# Mutating a minibinder against a four-helix bundle copper-binding protein

The target was a four-helix bundle copper-binding protein.

Target sequence: MDRREMLGMLGAGALGLSALSASASDEKCDASCCELDKVHEDCLKMCAKCAKVCDQTFHHCYMELSQGKKEYAKALHLASDCAEFCGLSACMIAKHSPLMAYSCTACAEACKATAAEVEKFDSEVMKHAAKKLHDCERSCREMVASMKGSDHGGSTS

Starting binder sequence: GDIEELLKKLHKAHLKYYKSLFKDDNGDDDDNNDDDFADFIAAFAAVAAQALGPDSPLAQSVTSLAAGGSSRWARRQMRRAFIQFLEELLELE

Modelled complex:
Amino acid sequence: MDRREMLGMLGAGALGLSALSASASDEKCDASCCELDKVHEDCLKMCAKCAKVCDQTFHHCYMELSQGKKEYAKALHLASDCAEFCGLSACMIAKHSPLMAYSCTACAEACKATAAEVEKFDSEVMKHAAKKLHDCERSCREMVASMKGSDHGGSTS
Amino acid sequence: GDIEELLKKLHKAHLKYYKSLFKDDNGDDDDNNDDDFADFIAAFAAVAAQALGPDSPLAQSVTSLAAGGSSRWARRQMRRAFIQFLEELLELE
Repeated sequence: MDRREMLGMLGAGALGLSALSASASDEKCDASCCELDKVHEDCLKMCAKCAKVCDQTFHHCYMELSQGKKEYAKALHLASDCAEFCGLSACMIAKHSPLMAYSCTACAEACKATAAEVEKFDSEVMKHAAKKLHDCERSCREMVASMKGSDHGGSTS
Repeated sequence: GDIEELLKKLHKAHLKYYKSLFKDDNGDDDDNNDDDFADFIAAFAAVAAQALGPDSPLAQSVTSLAAGGSSRWARRQMRRAFIQFLEELLELE
């Protein structure tokens, strides 16, 4: 039995999912691999990473504001709000919530708006943040699109 | 004066917490930034109380956060309180 088979067999739902509260970029996703398909797993991981990136971006903007660079104020606000959207989306995906399409749609819009502001800055932290925000927007939209193909409101049909 | 010393402590504590946010410790323990967060929020509470007065609603909120843990909720409330503080002192838009 190789490591990939053993990892698949060890997928208990709670173990991998409990790491969500720590904003962990956990690639192991033991429980998630047993409960979620690839698209869900990838989006969950991306949202968790993006929440961490938003928190880093917030505190970067604080450092710049404390040096008198007032132009960081809008990015600071958006990063704070976007961290909340990303965290919620990761939680909803991990729970297999039928409502996760709503949270992921909102998260995609939040990431798009935050990336647009963050892109105005040249620092390495801000460039990295913008790329991750765009990646997260893309993942959330792909996740929502995959649900429309399978969501037959369909419980009534 | 006294506010100057508190601001120096706040900047030190925040810089340490900020750097901890970029540590890629992928062990299964939480990184140790809970202590860095606690130090930061305590320094922030001291500055807020001195600058705004201990009876300021914002100063009281930060003092309560400093007495609490370092939960996800506390970190969220700290960000909100910090934005309000910056807006009052730095005229943020």

All structures and effects on binding were predicted by computer, and none was measured.

1. The first candidate carried the binder mutations L15D+W73I. L15 lay against target M63, while W73 had no regular partner on the target. Predicted affinity decreased. D15 only grazed target M63, and the salt bridge to target E84 passed from binder R76 and R79 to R80. Either the reduced packing or the rearranged charges may have been costly in this sequence.

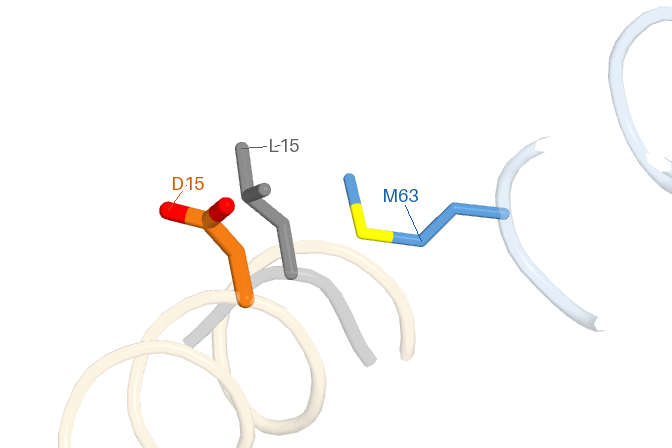
L15D beside target M63, with the old side chain gray, the new one orange and the target's residues blue. Throughout, dashed lines are the polar contacts of just the one model drawn; only those that persist from model to model count as bonds in the text.

2. Y18F+A74T removed the hydroxyl from Y18, which had packed against target H59, H60 and M63 and hydrogen-bonded to H60. A74 made no lasting contact. Predicted affinity decreased sharply. The binder could not be placed reliably, so the effect of losing the hydroxyl could not be separated from that of putting a branched threonine in helix 4.

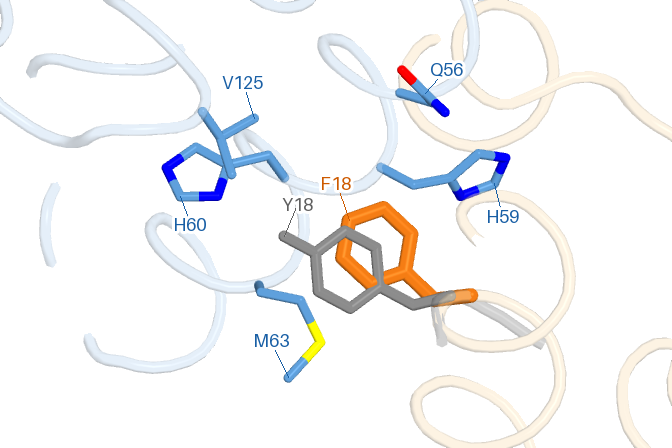
Y18F overlaid on the earlier pose, near target Q56, H59, H60 and M63.

3. In H14Y+E93Q, tyrosine replaced a histidine that hydrogen-bonded to target H59 and nestled among H59, Y62 and M63. The binder's terminal E93 only brushed target A73. The result was a decrease in predicted affinity, with an uncertain binding geometry. The larger ring may have fitted poorly in the space that histidine had filled.

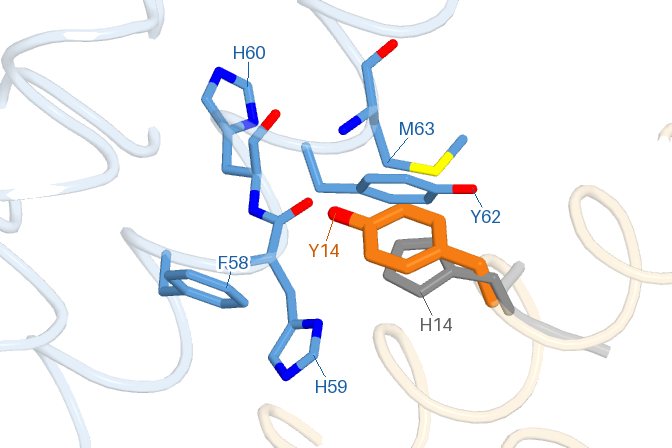
H14Y overlaid on the earlier pose, near target H59, Y62 and M63.

4. L21Q+D35N changed a leucine that rested on target Q56 and H59, with a backbone hydrogen bond to Q56, and an aspartate outside the interface. Predicted affinity fell steeply, and no dependable complex emerged. Glutamine retains the same backbone groups, so lost nonpolar packing was a plausible cause, though D35N could have contributed.

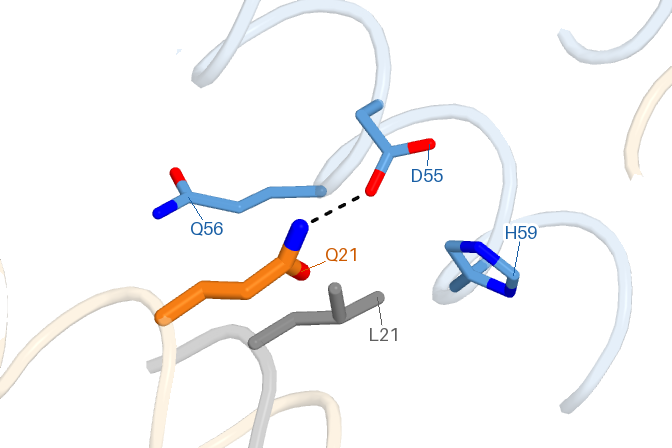
L21Q with target D55, Q56 and H59.

5. Both mutations in L10E+F22H lay in helix 1, where L10 skimmed target Y62 and F22 packed against target Q56 and V125. A large decrease in predicted affinity followed. The new contacts could not be assigned, but both mutations made hydrophobic positions more polar, which may have weakened packing against the target or within the binder.

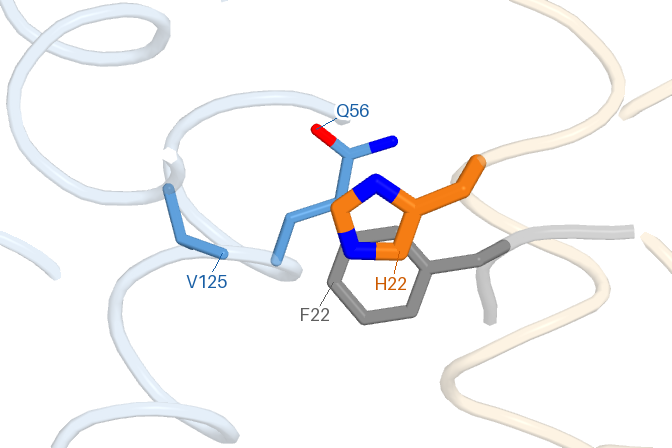
F22H with target Q56 and V125.

6. Y18F+F82L altered two aromatic residues: Y18, set against target H59, H60 and M63, and F82, set against target F58 and Y62. Predicted affinity increased, and this candidate became the working design. F18 gave up the hydrogen bond to target H60 but kept its packing partners and added Q56. L82 still met target F58 and Y62 and gained a backbone hydrogen bond to Y62. Elsewhere, binder L21 and M78 lost their packing with target H59, and binder E87 its hydrogen bond to target H77. The smaller side chains may have let the helices seat better, although neither mutation could be credited alone.

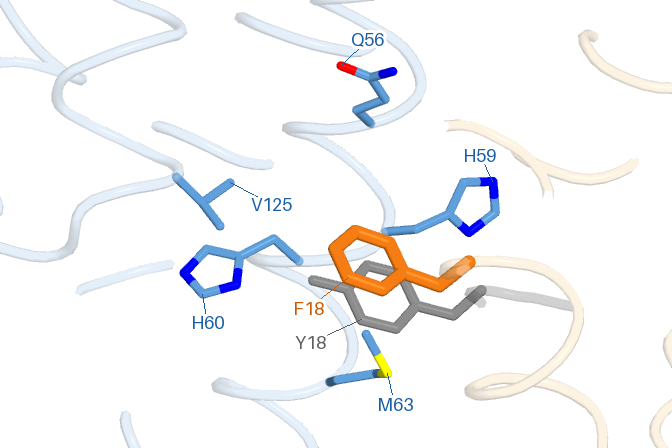
Y18F with target Q56, H59, H60, M63 and V125.

7. R80K+L82Y exchanged an arginine with no steady partner and the leucine that lay against target F58 and Y62. Relative to the new working design, predicted affinity decreased greatly. The binder's placement was uncertain. Since R80K preserved the charge, the bulk and hydroxyl of Y82 were the likelier problem.

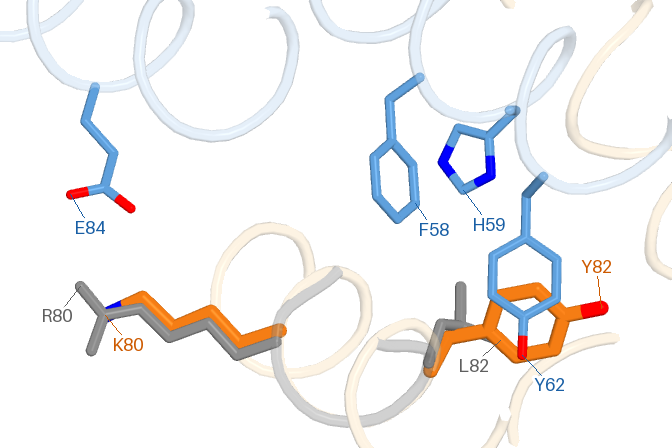
L82Y and R80K overlaid on the earlier pose, near target F58, H59, Y62 and E84.

8. H14Y+R79Q involved both contact helices. H14 hydrogen-bonded to target H59, while R79 formed a salt bridge with target D55 and leaned on F58. Predicted affinity dropped sharply, and the model gave no trustworthy arrangement. Neutral glutamine cannot form a salt bridge, a loss that may have compounded a poor fit at position 14.

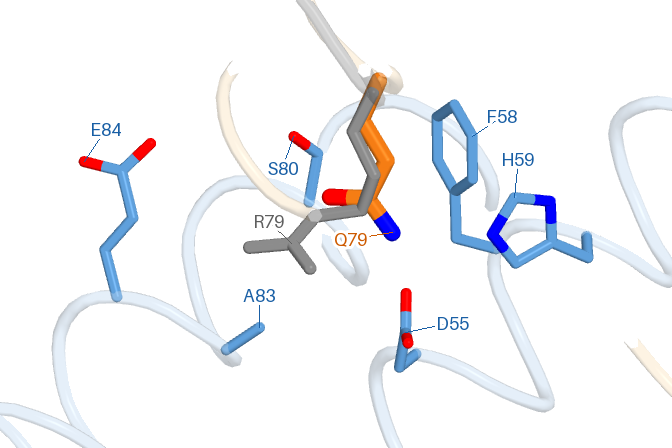
R79Q overlaid on the earlier pose, near target D55, F58, S80 and E84.

9. F18P+R80S replaced the ring that covered target Q56, H59, H60 and M63, along with the unengaged R80. The decrease in predicted affinity was large. Neither new residue held a contact, and target M63 packed against binder H11 in place of H14. Proline offers little reach and lacks the backbone NH that a helix uses, so it probably both emptied the site and disturbed helix 1.

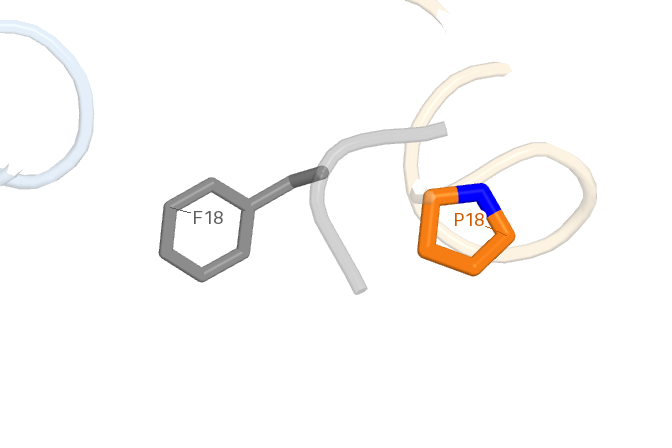
F18P, with the old binder overlaid on the new pose.

10. L15F+F85L exchanged residue types at the rim, where L15 lightly touched target M63 and F85 lightly touched target Y62. Predicted affinity went down. Both new side chains remained just as marginal, so the contacts did not explain the result.

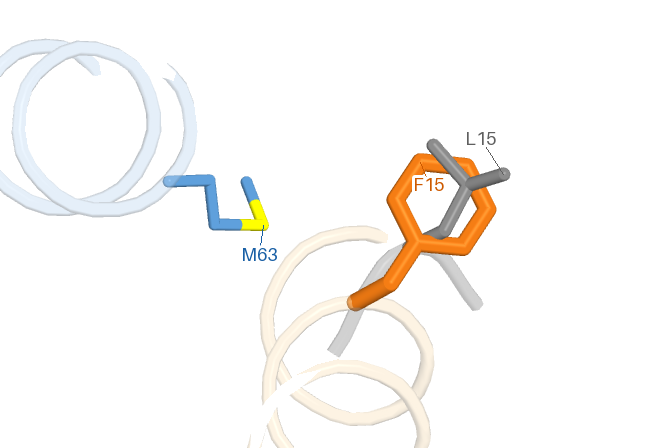
L15F beside target M63.

11. H11Q+R80H changed a histidine that grazed target Q67 and an arginine without a persistent contact. Predicted affinity was essentially unchanged, and the working design was retained. Q11 made no steady contact, whereas H80 hydrogen-bonded to target E84. A small loss and a small gain may have cancelled, or neither mattered much.

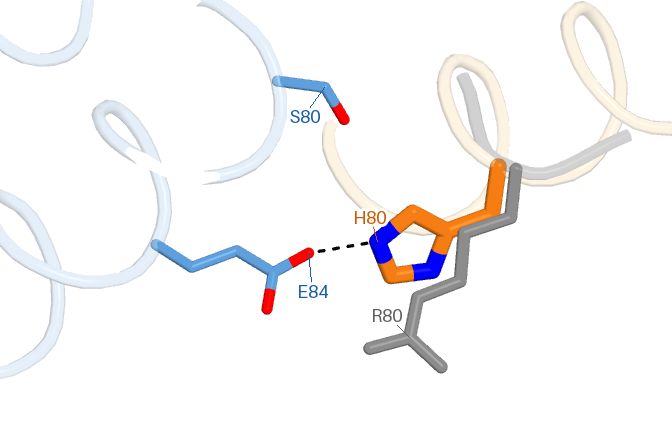
R80H with target S80 and E84.

12. In H14Q+F85M, glutamine replaced the histidine that bonded to target H59 and packed against Y62 and M63. F85 had only skimmed target Y62. Predicted affinity decreased markedly, and the complex was poorly defined. Glutamine can hydrogen-bond but has no ring, which suggested that the shape of H14 mattered as well as its polarity.

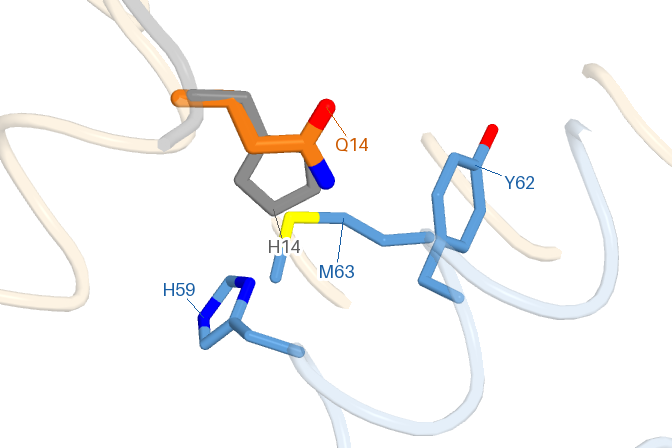
H14Q overlaid on the earlier pose, near target H59, Y62 and M63.

13. F18Q+L82Y revisited F18, on the patch around target H59 and M63, and L82, beside target F58 and Y62. This pair greatly decreased predicted affinity. No reliable contacts could be read, but polar groups at two nonpolar packing sites were a likely cause, and Y82 had already accompanied a large decrease in candidate 7.

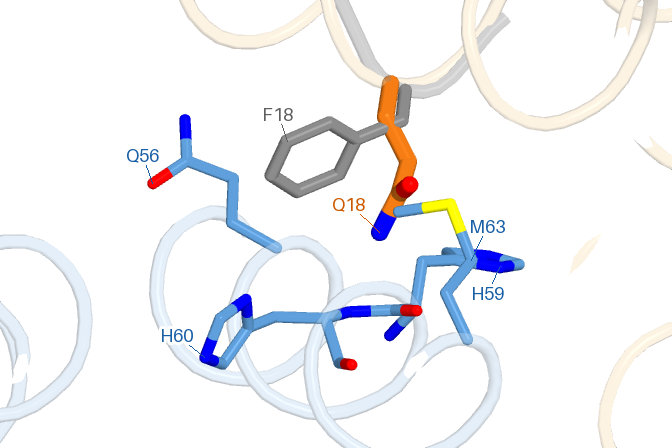
F18Q overlaid on the earlier pose, near target Q56, H59, H60 and M63.

14. H14Y+W73I again enlarged the residue lodged among target H59, Y62 and M63, this time also replacing the noncontacting tryptophan. Predicted affinity fell far below that of the working design, and the binding mode was unresolved. Decreases with three different companion mutations pointed to H14Y as the shared liability.

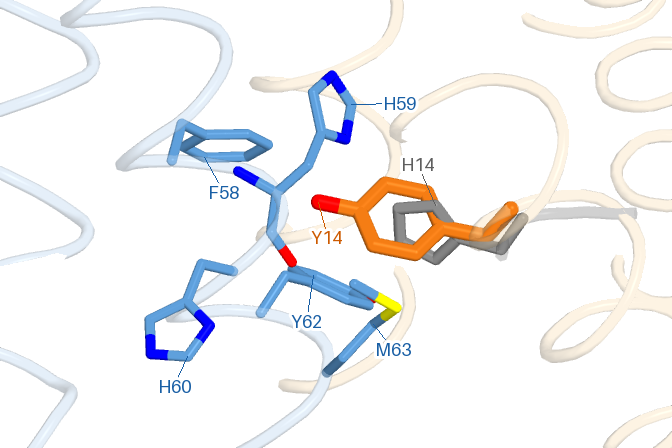
H14Y overlaid on the earlier pose, among target F58, H59, H60, Y62 and M63.

15. F40R+L86F changed F40, which reached target H59 from helix 2, and L86, which sat against target Y62 and L65. There was a steep decrease in predicted affinity, with no convincing docked structure. A charge at position 40 may have disrupted hydrophobic packing, or the ring at 86 may have crowded its site.

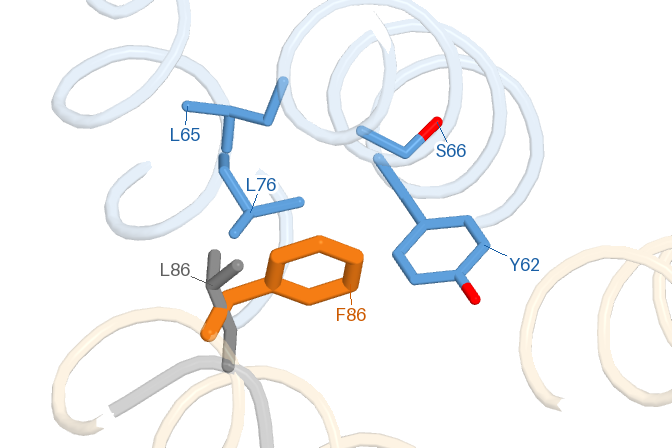
L86F with target Y62, L65, S66 and L76.

16. L15D+W73I, the pair from candidate 1, was now made alongside F18 and L82. Here L15 only grazed target M63, and W73 still lacked a steady partner. Predicted affinity increased, and both mutations entered the working design. The new residues added no contacts themselves, but binder H11 now packed against target M63 and Q67 and hydrogen-bonded to Q67. The benefit was probably indirect, and L15 may have been easier to give up because it had less packing to lose than in the starting design.

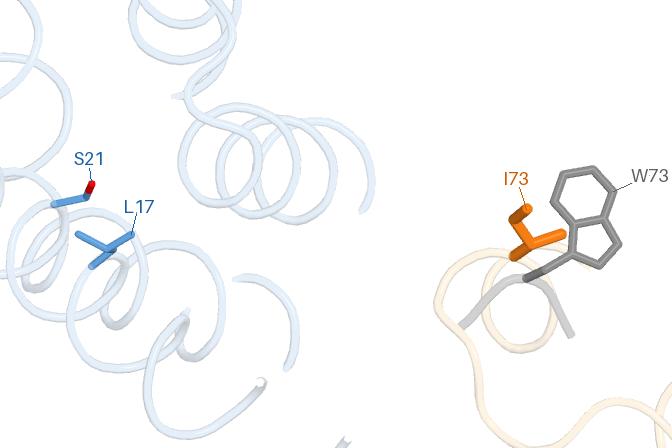
W73I with target L17 and S21.

17. D24L+A74T altered a loop residue and a helix 4 residue, neither in steady contact with the target. Predicted affinity decreased substantially. The new side chains also stayed clear, but the binder shifted, so that H11 lost target Q67 and H14 lost its packing with target M63. An effect on the binder's own conformation seemed likely. A74T was suspect because it also appeared in candidate 2, though it was never tested alone.

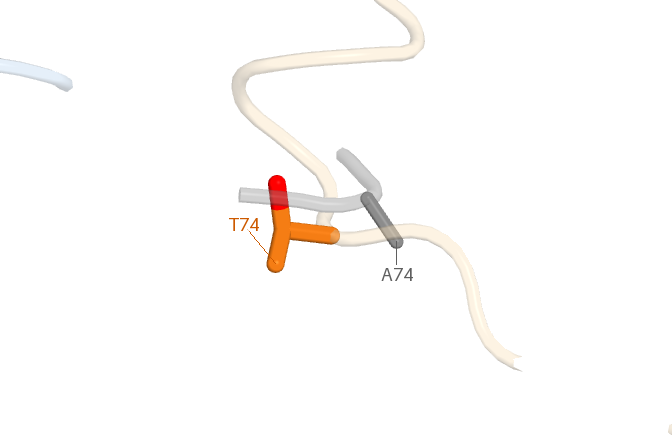
Close-up of A74T in the binder.

The best design overall was candidate 16, carrying L15D+Y18F+W73I+F82L. Its predicted affinity was far above that of the starting design, and its interface was modelled with confidence.

Final binder sequence: GDIEELLKKLHKAHDKYFKSLFKDDNGDDDDNNDDDFADFIAAFAAVAAQALGPDSPLAQSVTSLAAGGSSRIARRQMRRALIQFLEELLELE

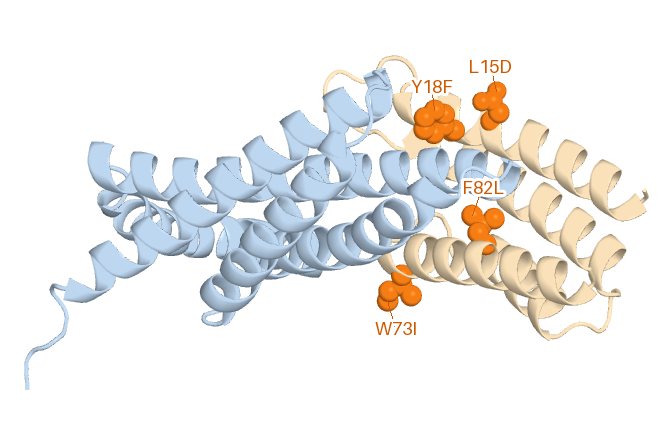
The final complex, with the target pale blue, the binder pale orange and the side chains that differ from the start as orange spheres.

The predictions favored a binder that met this target with two helices. On helix 1, they favored histidine at 14, hydrogen-bonded to target H59, and phenylalanine at 18, spread across target Q56, H59, H60, M63 and V125. Binder Y17, L21 and F22 extended the packing around target H59 and Q56, while binder H11 reached target M63 and Q67.

On helix 4, the favored design used medium-sized aliphatic side chains: L82 and I83 against target F58, and L82 and L86 against target Y62. Arginines complemented the nearby acidic surface, with binder R76 pairing with target E84, and binder R79 with target D55 and E84.

Because mutations came in pairs, the individual cautions were inferences. The predictions disfavored tyrosine or glutamine at 14, proline or glutamine at 18, more polar residues at 21, 22 and 40, loss of the charge at 79, tyrosine at 82 and phenylalanine at 86. They also argued against threonine at 74, a sign that positions off the interface could matter. As L15D+W73I showed, the predicted value of a change could depend on the sequence in which it was made.